# Mutating a minibinder against RNA 2',3'-cyclic phosphodiesterase

Arginine defines this site on RNA 2',3'-cyclic phosphodiesterase from Sporomusaceae, recurring along an exposed strand and across the surface around it. The starting design was a 63-residue minibinder. All structures and binding effects described here were computed, and none was measured.

Target sequence: MRLFIGIELPEQIIAELHSLQNLLRKKVRRGRFPSKHNLHLTLQFLGETSENRIEDIIRLLQTVAKVNSPFKLSFNAHLGSFGHKNPVRVVWVGVKGEMEVLLQLQTSIVGRMQELGFPAETRGYHPHVTLARDVDFIDKDFLLDQEEGEFDIGQLSCFNIDHFCLLSSNVEQGKRIYNIVETFKLIDTDTK

Starting binder: MIVVSFTIEDDEYQYVLPEEEVREGLLLLVYNRDEGKHFLVKVFIDKETGEPDAIHREVEVNQ

Computed backbone of the complex, before any changes:
Amino acid sequence: MRLFIGIELPEQIIAELHSLQNLLRKKVRRGRFPSKHNLHLTLQFLGETSENRIEDIIRLLQTVAKVNSPFKLSFNAHLGSFGHKNPVRVVWVGVKGEMEVLLQLQTSIVGRMQELGFPAETRGYHPHVTLARDVDFIDKDFLLDQEEGEFDIGQLSCFNIDHFCLLSSNVEQGKRIYNIVETFKLIDTDTK
Amino acid sequence: MIVVSFTIEDDEYQYVLPEEEVREGLLLLVYNRDEGKHFLVKVFIDKETGEPDAIHREVEVNQ
């Protein structure tokens, strides 16, 4: 099974990001756009994983959920990218808000997954929601020029995070399906 | 130039292509780097609707 750990986005946020995808479509000569139903915030990619390991993964992720509180996020004003070649590999929107809580959650997840033999990524964690991949912009300087007011992302809503998920990514009947394997509710931690 | 869109595994691919090439039937070799998959895509103009359309299949490409 191809597994990852991620945060589901509320329907209002999905709708706002989909509208942003539609604005972005007008700026590209070509691009690959994920379905709005597959928009998400990744915490960790686990990769191809045997089904017999899933119980241990769930057990450890439950321990992470018990010690991490719900938190709020919003989005950065400008698009980012990975891969500086033409085409641009990934175009994304970054998150802001209670970043210390998000990063503690992500670090805890990575640490527990290392105990099961899943390596930490060699690159740092850069939380983001991917909007498009393999993008060839009509204006090659589009991302560099966005700070000068030519492209307005608009105001995206804040949202609460009260759970995270273990998900599988499968292709079923020619469709990419993200199936929730397990949901982990974050618990308000009272400091005594 | 026309905009042609098609969906493969829930990703929407968008290309701006020469209309005359699409009318003749245009083959694209499409690569999804995240999946490590190649697709052969035939793009054409549907004679009944006059709109662009596409069909695809997964193919193996040896490195």
């Amino acid at each position: 099974m191809r597994l990852f750990i991620g945060i589901e986005l509320p329907e209002q946020i999905i709708a706002e990001l989909h509208s942003l995808q539609n604005l972005l479509r007008k700026k590209v000569r070509r691009g690959r756009f994920p379905s709005k139903h597959n928009l998400h915030l990744t915490l960790q990619f686990l990769g191809e994983t045997s089904e017999n390991r899933i119980e241990d993964i769930i057990r450890l992720l439950q321990t992470v959920a018990k010690v991490n509180s719900p938190f709020k996020l919003s989005f950065n004003a400008h698009l980012g990218s990975f891969g500086h070649k033409n085409p641009v590999r990934v175009v994304w929107v970054g998150v802001k808000g209670e970043m210390e809580v998000l990063l503690q959650l992500q670090t805890s997840i990575v640490g527990r997954m290392q105990e099961l033999g899943f390596p930490a990524e060699t690159r740092g964690y850069h939380p983001h929601v991917t909007l498009a991949r393999d993008v060839d912009f009509i204006d090659k300087d589009f991302l560099l020029d966005q700070e000068e007011g030519e492209f307005d992302i608009g105001q995206l809503s804040c949202f609460n995070i009260d759970h995270f998920c273990l998900l599988s990514s499968n292709v079923e009947q020619g469709k990419r399906i993200y199936n929730i394997v397990e949901t982990f509710k974050l618990i308000d931690t009272d400091t005594k | 130039m026309i905009v042609v869109s098609f969906t493969i595994e829930d990703d929407e691919y968008q290309y701006v292509l020469p209309e005359e090439e699409v009318r003749e039937g245009l083959l694209l070799l499409v690569y999804n780097r995240d999946e490590g998959k190649h697709f052969l895509v035939k793009v054409f103009i549907d004679k009944e609707t006059g709109e662009p359309d596409a069909i695809h299949r997964e193919v193996e490409v040896n490195q």

The binder's second strand paired with the target through backbone hydrogen bonds from Glu12, Gln14 and Val16 to target Phe33, Gly31 and Arg29, respectively. Two binder loops, carrying Glu9 and Asp10 in one and Arg33 to Glu35 in the other, extended the interface. Each mutant was built on the current lead and compared with it, and substitutions always refer to the binder.

## 1. Y15F

Tyr15, on the pairing strand, rested against target Arg30. Removing its hydroxyl gave a poorer predicted binder that could not be placed reliably on the target. No hydrogen bond had been seen for that hydroxyl, so the contacts left the result unexplained.

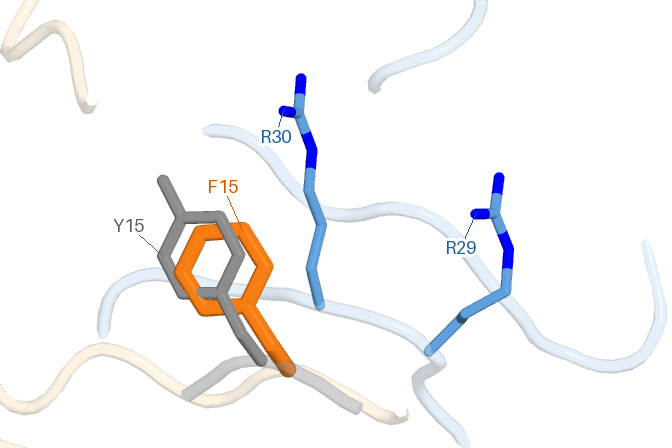
Y15F near target Arg29 and Arg30, with the old side chain gray, the new one orange and target residues blue. Here and below, any dashes link polar atoms that lie close in one sampled model; the text counts only contacts that most of the models share.

## 2. V3P/Q14R/K47P

Gln14 lay against target Arg25 and hydrogen-bonded to its backbone, while Val3 (first strand) and Lys47 (a loop) had no lasting target contact. The modelled interface deteriorated, and the binding mode became uncertain. Proline may have disrupted the first strand, or the added positive charge may have repelled the target; the effects could not be separated.

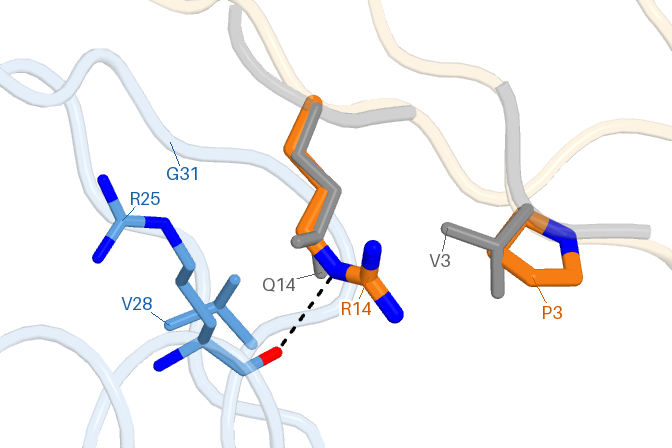
Q14R and V3P, shown with target Arg25, Val28 and Gly31.

## 3. D10S

The loop residue Asp10 touched target Lys175 and Arg176 and hydrogen-bonded to the backbones of Ser35 and Arg176. Predicted affinity rose sharply, making this mutant the current lead. Ser10 kept those bonds and the Arg176 contact but no longer met Lys175. Aspartate had formed no salt bridge, so a small neutral side chain may have fitted without the cost of partly burying a charge.

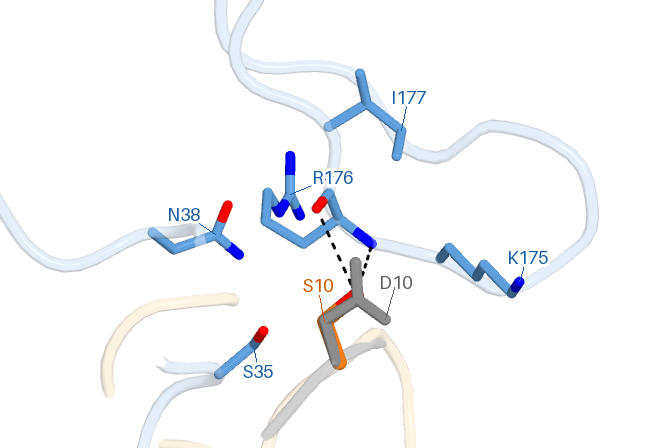
D10S among target Ser35, Asn38, Lys175, Arg176 and Ile177.

## 4. N32Y

Binder Asn32, on the third strand, only grazed target Arg32. With tyrosine there, predicted affinity fell. The ring settled against that arginine, binder Glu35 gained contact with target Arg176, and binder Arg33 moved away from target Arg89. These apparently helpful shifts did not account for the decline.

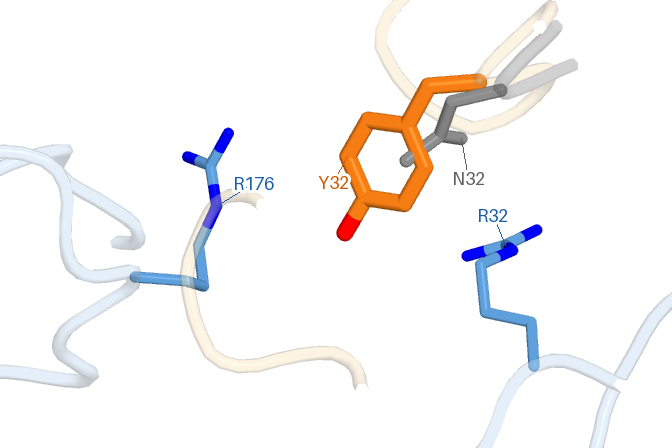
N32Y with target Arg32 and Arg176.

## 5. Q14F

Gln14 had directed its polar side chain toward target Arg25. The modelled interface improved with phenylalanine, which was carried forward. Phe14 gave up the hydrogen bond to Arg25 but nestled against target Arg25, Val28 and Phe33, still pairing with Gly31. This partly nonpolar patch probably suited a hydrophobic group better than an amide.

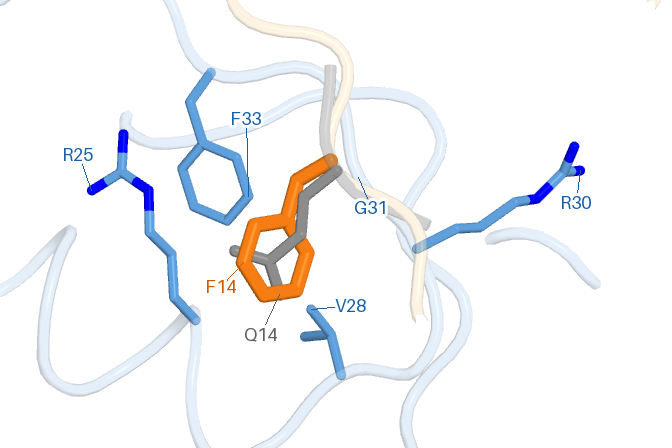
Q14F beside target Arg25, Val28, Arg30, Gly31 and Phe33.

## 6. Y15S

Serine replaced the ring that leaned on target Arg30. Predicted affinity was essentially unchanged, and the current lead stayed. Ser15 merely brushed target Arg29 and Arg30, and binder Lys37 came near the like-charged target Arg176. The ring thus seemed dispensable in this background, making the earlier Y15F result harder to interpret.

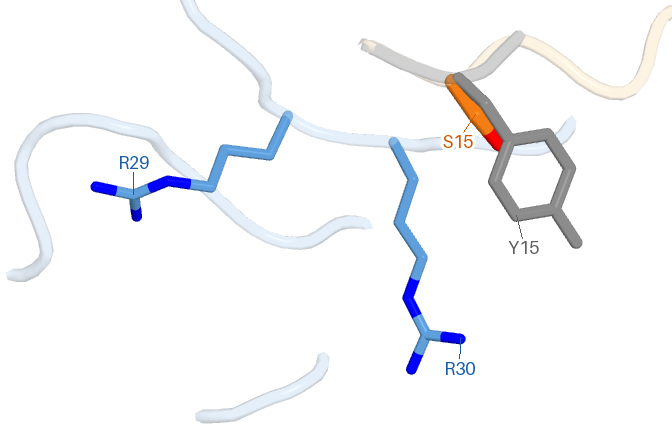
Y15S next to target Arg29 and Arg30.

## 7. E9Q/F14I/Y15H

In the current lead, Glu9 touched target Val171, paired with the Gly174 backbone and formed a salt bridge with Arg176. Phe14 covered the nonpolar patch, and Tyr15 met target Arg30. The triple mutant was a poorer predicted binder. Ile14 and His15 retained their predecessors' partners, whereas Gln9 traded the salt bridge for a backbone hydrogen bond to Arg176. The missing charge was a plausible cause, although it was not tested alone.

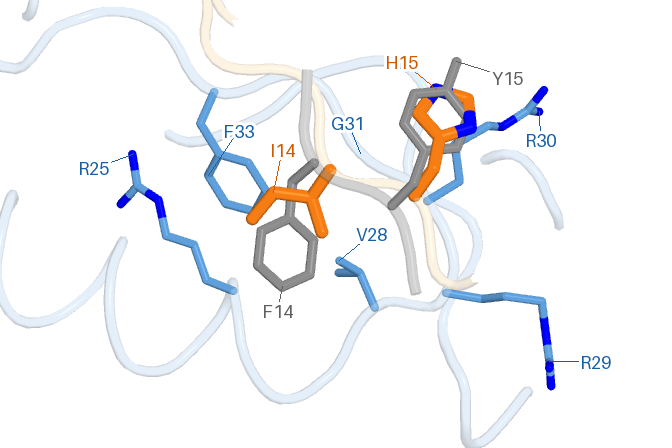
F14I and Y15H with target Arg25, Val28, Arg29, Arg30, Gly31 and Phe33.

## 8. F14V

Phe14 spanned target Arg25, Val28 and Phe33. Shrinking it to valine left the modelled interface about as good, and the current lead was retained. Val14 kept only the Phe33 contact and the Gly31 pairing, while binder Asp34 and Lys37 approached like charges at target Asp134 and Arg176. Valine's preference for strands may have offset its smaller surface.

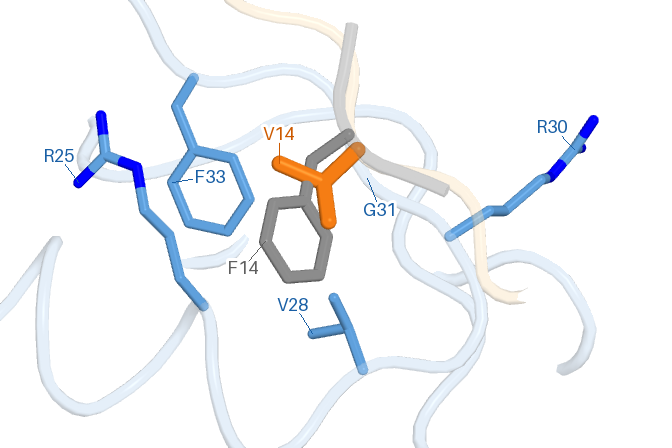
F14V facing target Arg25, Val28, Arg30, Gly31 and Phe33.

## 9. E9A

Glu9 linked its loop to target Val171, Gly174 and Arg176. Truncating it made predicted affinity fall steeply. Ala9 only skimmed target Gly174, Lys175 and Arg176, and binder Glu35 also lost its salt bridge to target Arg2. The glutamate's length and charge probably anchored this end of the interface.

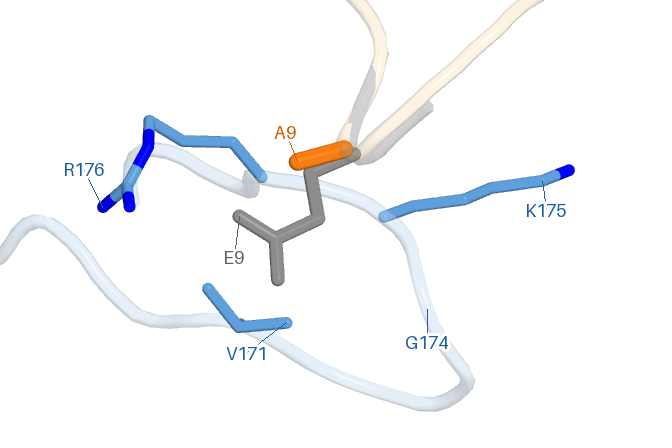
E9A near target Val171, Gly174, Lys175 and Arg176.

## 10. R33E

Binder Arg33 sat in a loop against target Arg89, a like charge. Reversing the charge left predicted affinity about level, and the substitution was not kept. Glu33 made only glancing contact with target Arg32 and Arg89, without a salt bridge, and binder Lys37 again neared target Arg176. The position was perhaps too exposed for its charge to matter much.

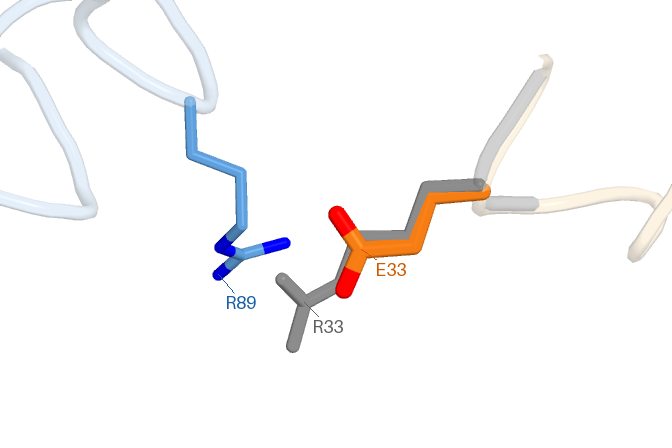
R33E beside target Arg89.

## 11. D11E

Asp11, at the start of the pairing strand, formed a salt bridge with target Arg32. The longer acid gave a comparable predicted binder, leaving the current lead in place. Glu11 preserved the bridge, suggesting that the flexible arginine could accommodate either length. The like-charge approaches seen with F14V reappeared.

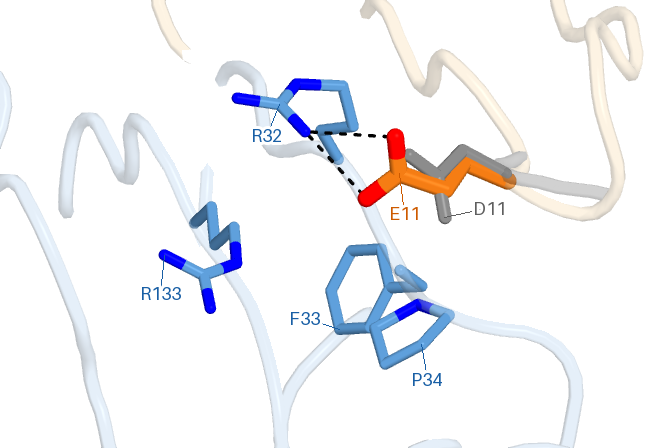
D11E with target Arg32, Phe33, Pro34 and Arg133.

## 12. F14V/D34E/F44W

Phe14 occupied the nonpolar patch, Asp34 bridged target Arg32 and Arg133, and Phe44, on the fourth strand, had no persistent target contact. The modelled interface improved, and all three substitutions entered the current lead. Val14 touched target Phe33, Glu34 kept the salt bridges despite lying near target Asp134, and Trp44 stayed off the target. Binder Arg33 drew away from target Arg89, while Lys37 approached target Arg176. Since F14V alone had been neutral, the gain presumably involved the other substitutions or the combination, but the contacts did not reveal how.

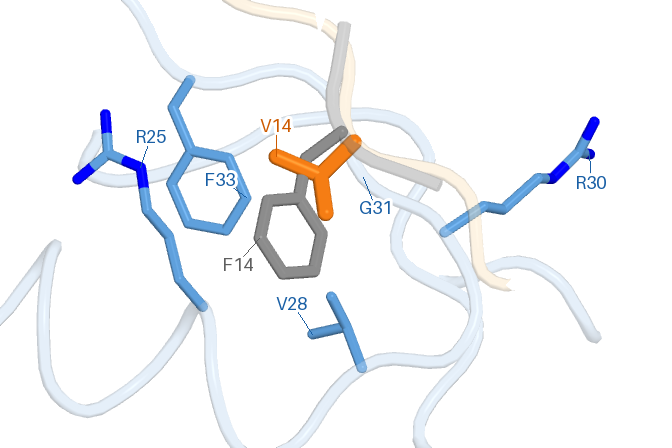
F14V in the triple mutant, with target Arg25, Val28, Arg30, Gly31 and Phe33.

## 13. E9R/D11W/R33Y

Glu9 and Asp11 held salt bridges to target Arg176 and Arg32, whereas binder Arg33 now hardly reached the target. This was a much poorer predicted binder. Both bridges vanished, as did the one between binder Glu35 and target Arg2. Arg9 still touched target Val171 and Gly174, Trp11 spread over target Arg32, Phe33, Pro34 and Arg133, and Tyr33 remained peripheral. The added surface apparently could not compensate for the lost charge pairing, though no substitution was isolated.

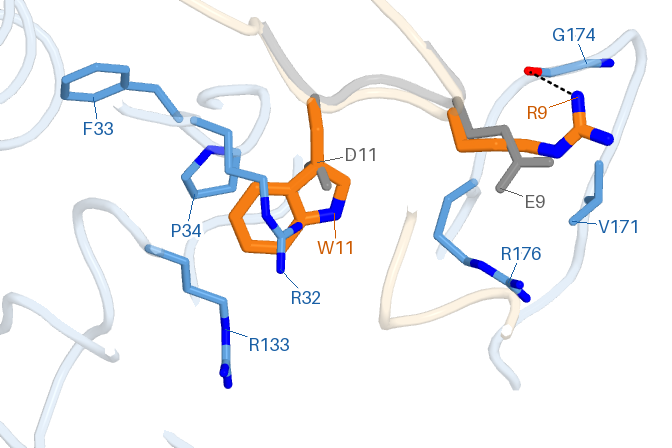
D11W and E9R with target Arg32, Phe33, Pro34, Arg133, Val171, Gly174 and Arg176.

## 14. E12L

Glu12 formed a salt bridge with target Arg25 and paired with the backbone of target Phe33. With leucine, the modelled interface deteriorated severely, and no dependable arrangement of the complex emerged. Leucine could in principle keep the backbone pairing, so loss of the carboxylate was the likelier cause.

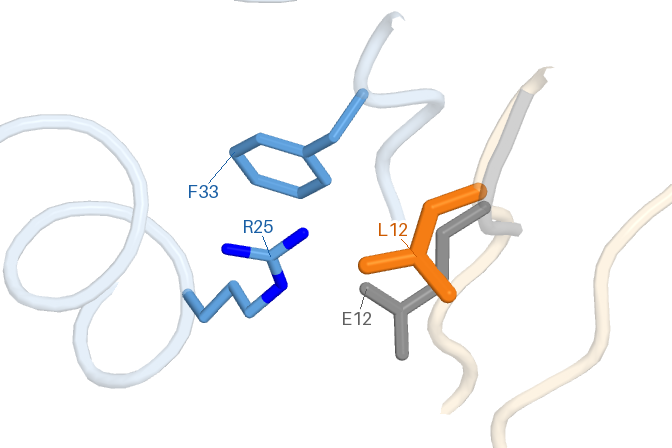
E12L laid onto the earlier design's pose, near target Arg25 and Phe33.

## 15. D11I

Asp11 lay against target Arg32 and countered its charge. Predicted affinity fell a long way with isoleucine, and the binder's position became uncertain. Together with the tolerance for glutamate, this suggested that the position needed an acid more than a particular size.

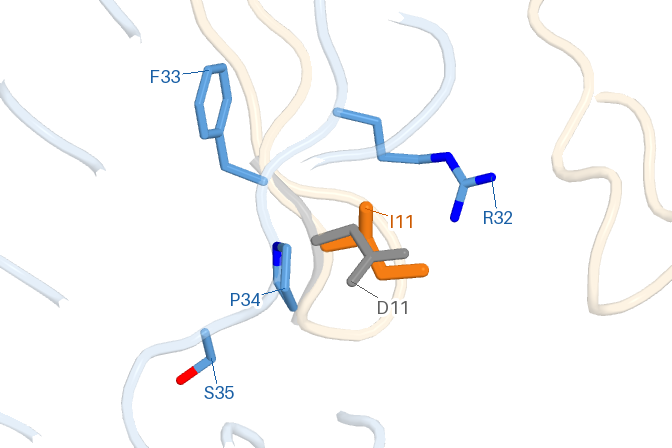
D11I overlaid on the earlier design's pose, with target Arg32, Phe33, Pro34 and Ser35.

## 16. E9S/V14L/V16D

Glu9 bridged target Arg176, Val14 touched target Phe33, and Val16 both contacted and paired with target Arg29. The result was a far poorer predicted binder without a trustworthy placement. Shortening Glu9 echoed E9A, but replacing two strand-favoring valines may also have loosened the pairing.

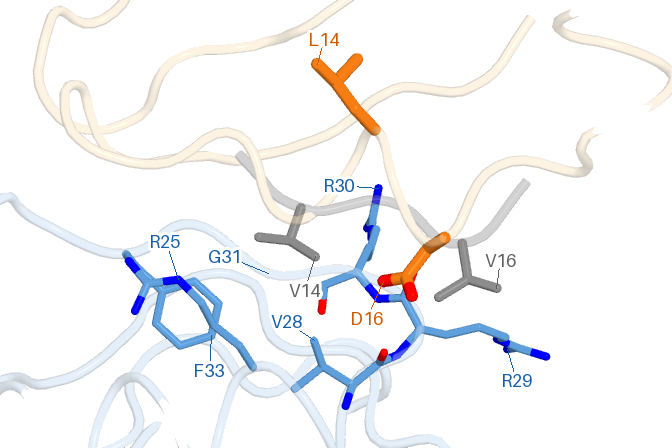
V14L and V16D laid onto the earlier design's pose, with target Arg25, Val28, Arg29, Arg30, Gly31 and Phe33.

## 17. E9I/E12L/E35D

Glu9 and Glu12 engaged target Arg176 and Arg25, and the loop residue Glu35 bridged target Arg2 and Arg176. The modelled interface deteriorated greatly, again with no convincing binding mode. E12L alone had done as much, so little could be inferred about the other two substitutions.

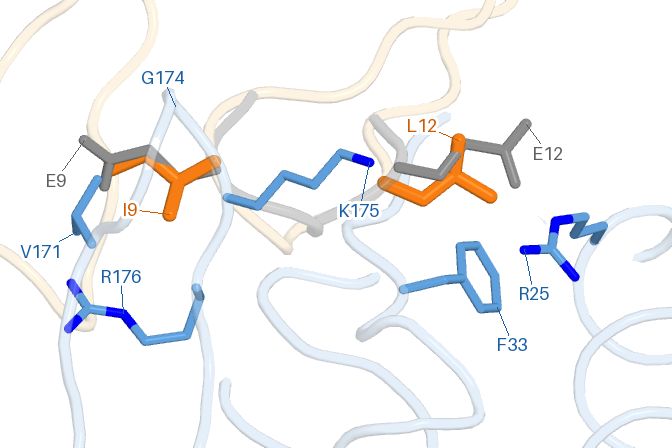
E9I and E12L overlaid on the earlier design's pose, with target Arg25, Phe33, Val171, Gly174, Lys175 and Arg176.

## 18. S10D/V14R/W44Y

Ser10 bonded to the backbones of target Ser35 and Arg176, Val14 met target Phe33, and Trp44 lay outside the interface. Predicted affinity fell markedly. Asp10 pressed against target Ser35, Lys175 and Arg176, Arg14 reached target Arg25 and Phe33, and Tyr44 made no lasting target contact. Undoing D10S probably contributed, as may have placing one arginine beside another.

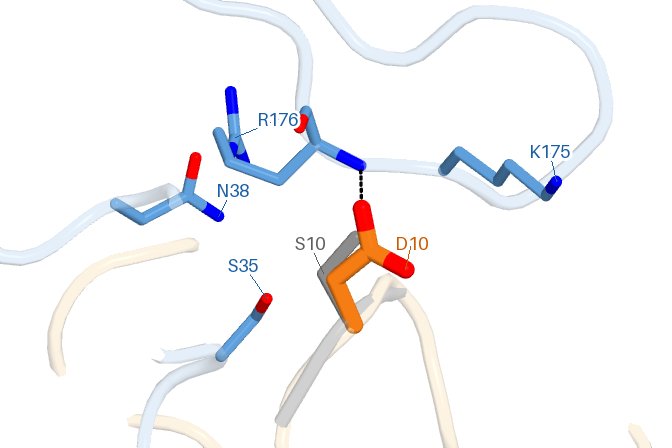
S10D among target Ser35, Asn38, Lys175 and Arg176.

## What the predictions favor at this site

The best design was mutant 12, which differed from the start by D10S/Q14V/D34E/F44W. It was a far better predicted binder, with a confidently modelled interface.

Final binder: MIVVSFTIESDEYVYVLPEEEVREGLLLLVYNREEGKHFLVKVWIDKETGEPDAIHREVEVNQ

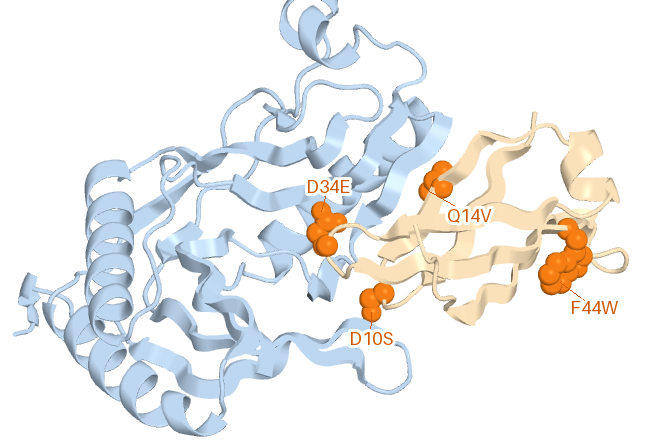
The final complex, with the target pale blue, the binder pale orange and side chains that differ from the start as orange spheres.

The predictions favored a binder strand paired along target Arg29 to Phe33, with acids placed to meet individual arginines: Glu9 for target Arg176, aspartate or glutamate at position 11 for target Arg32, and Glu12 for target Arg25. Binder Glu34 and Glu35 added bridges to target Arg32, Arg133, Arg2 and Arg176, although neither was varied alone. Position 10 favored small, neutral serine, and position 14 favored a hydrophobic residue, phenylalanine or valine, against target Phe33.

Binder position 33 tolerated charge reversal, and position 15 gave mixed evidence. The changes to avoid were removing the acids at positions 9, 11 and 12, restoring aspartate at position 10, and introducing tyrosine at position 32. Arginine at position 14 was also suspect, though it was tried only in combination. On this positively charged surface, the predictions favored acids that reached a specific partner over simply adding negative charge or bulk.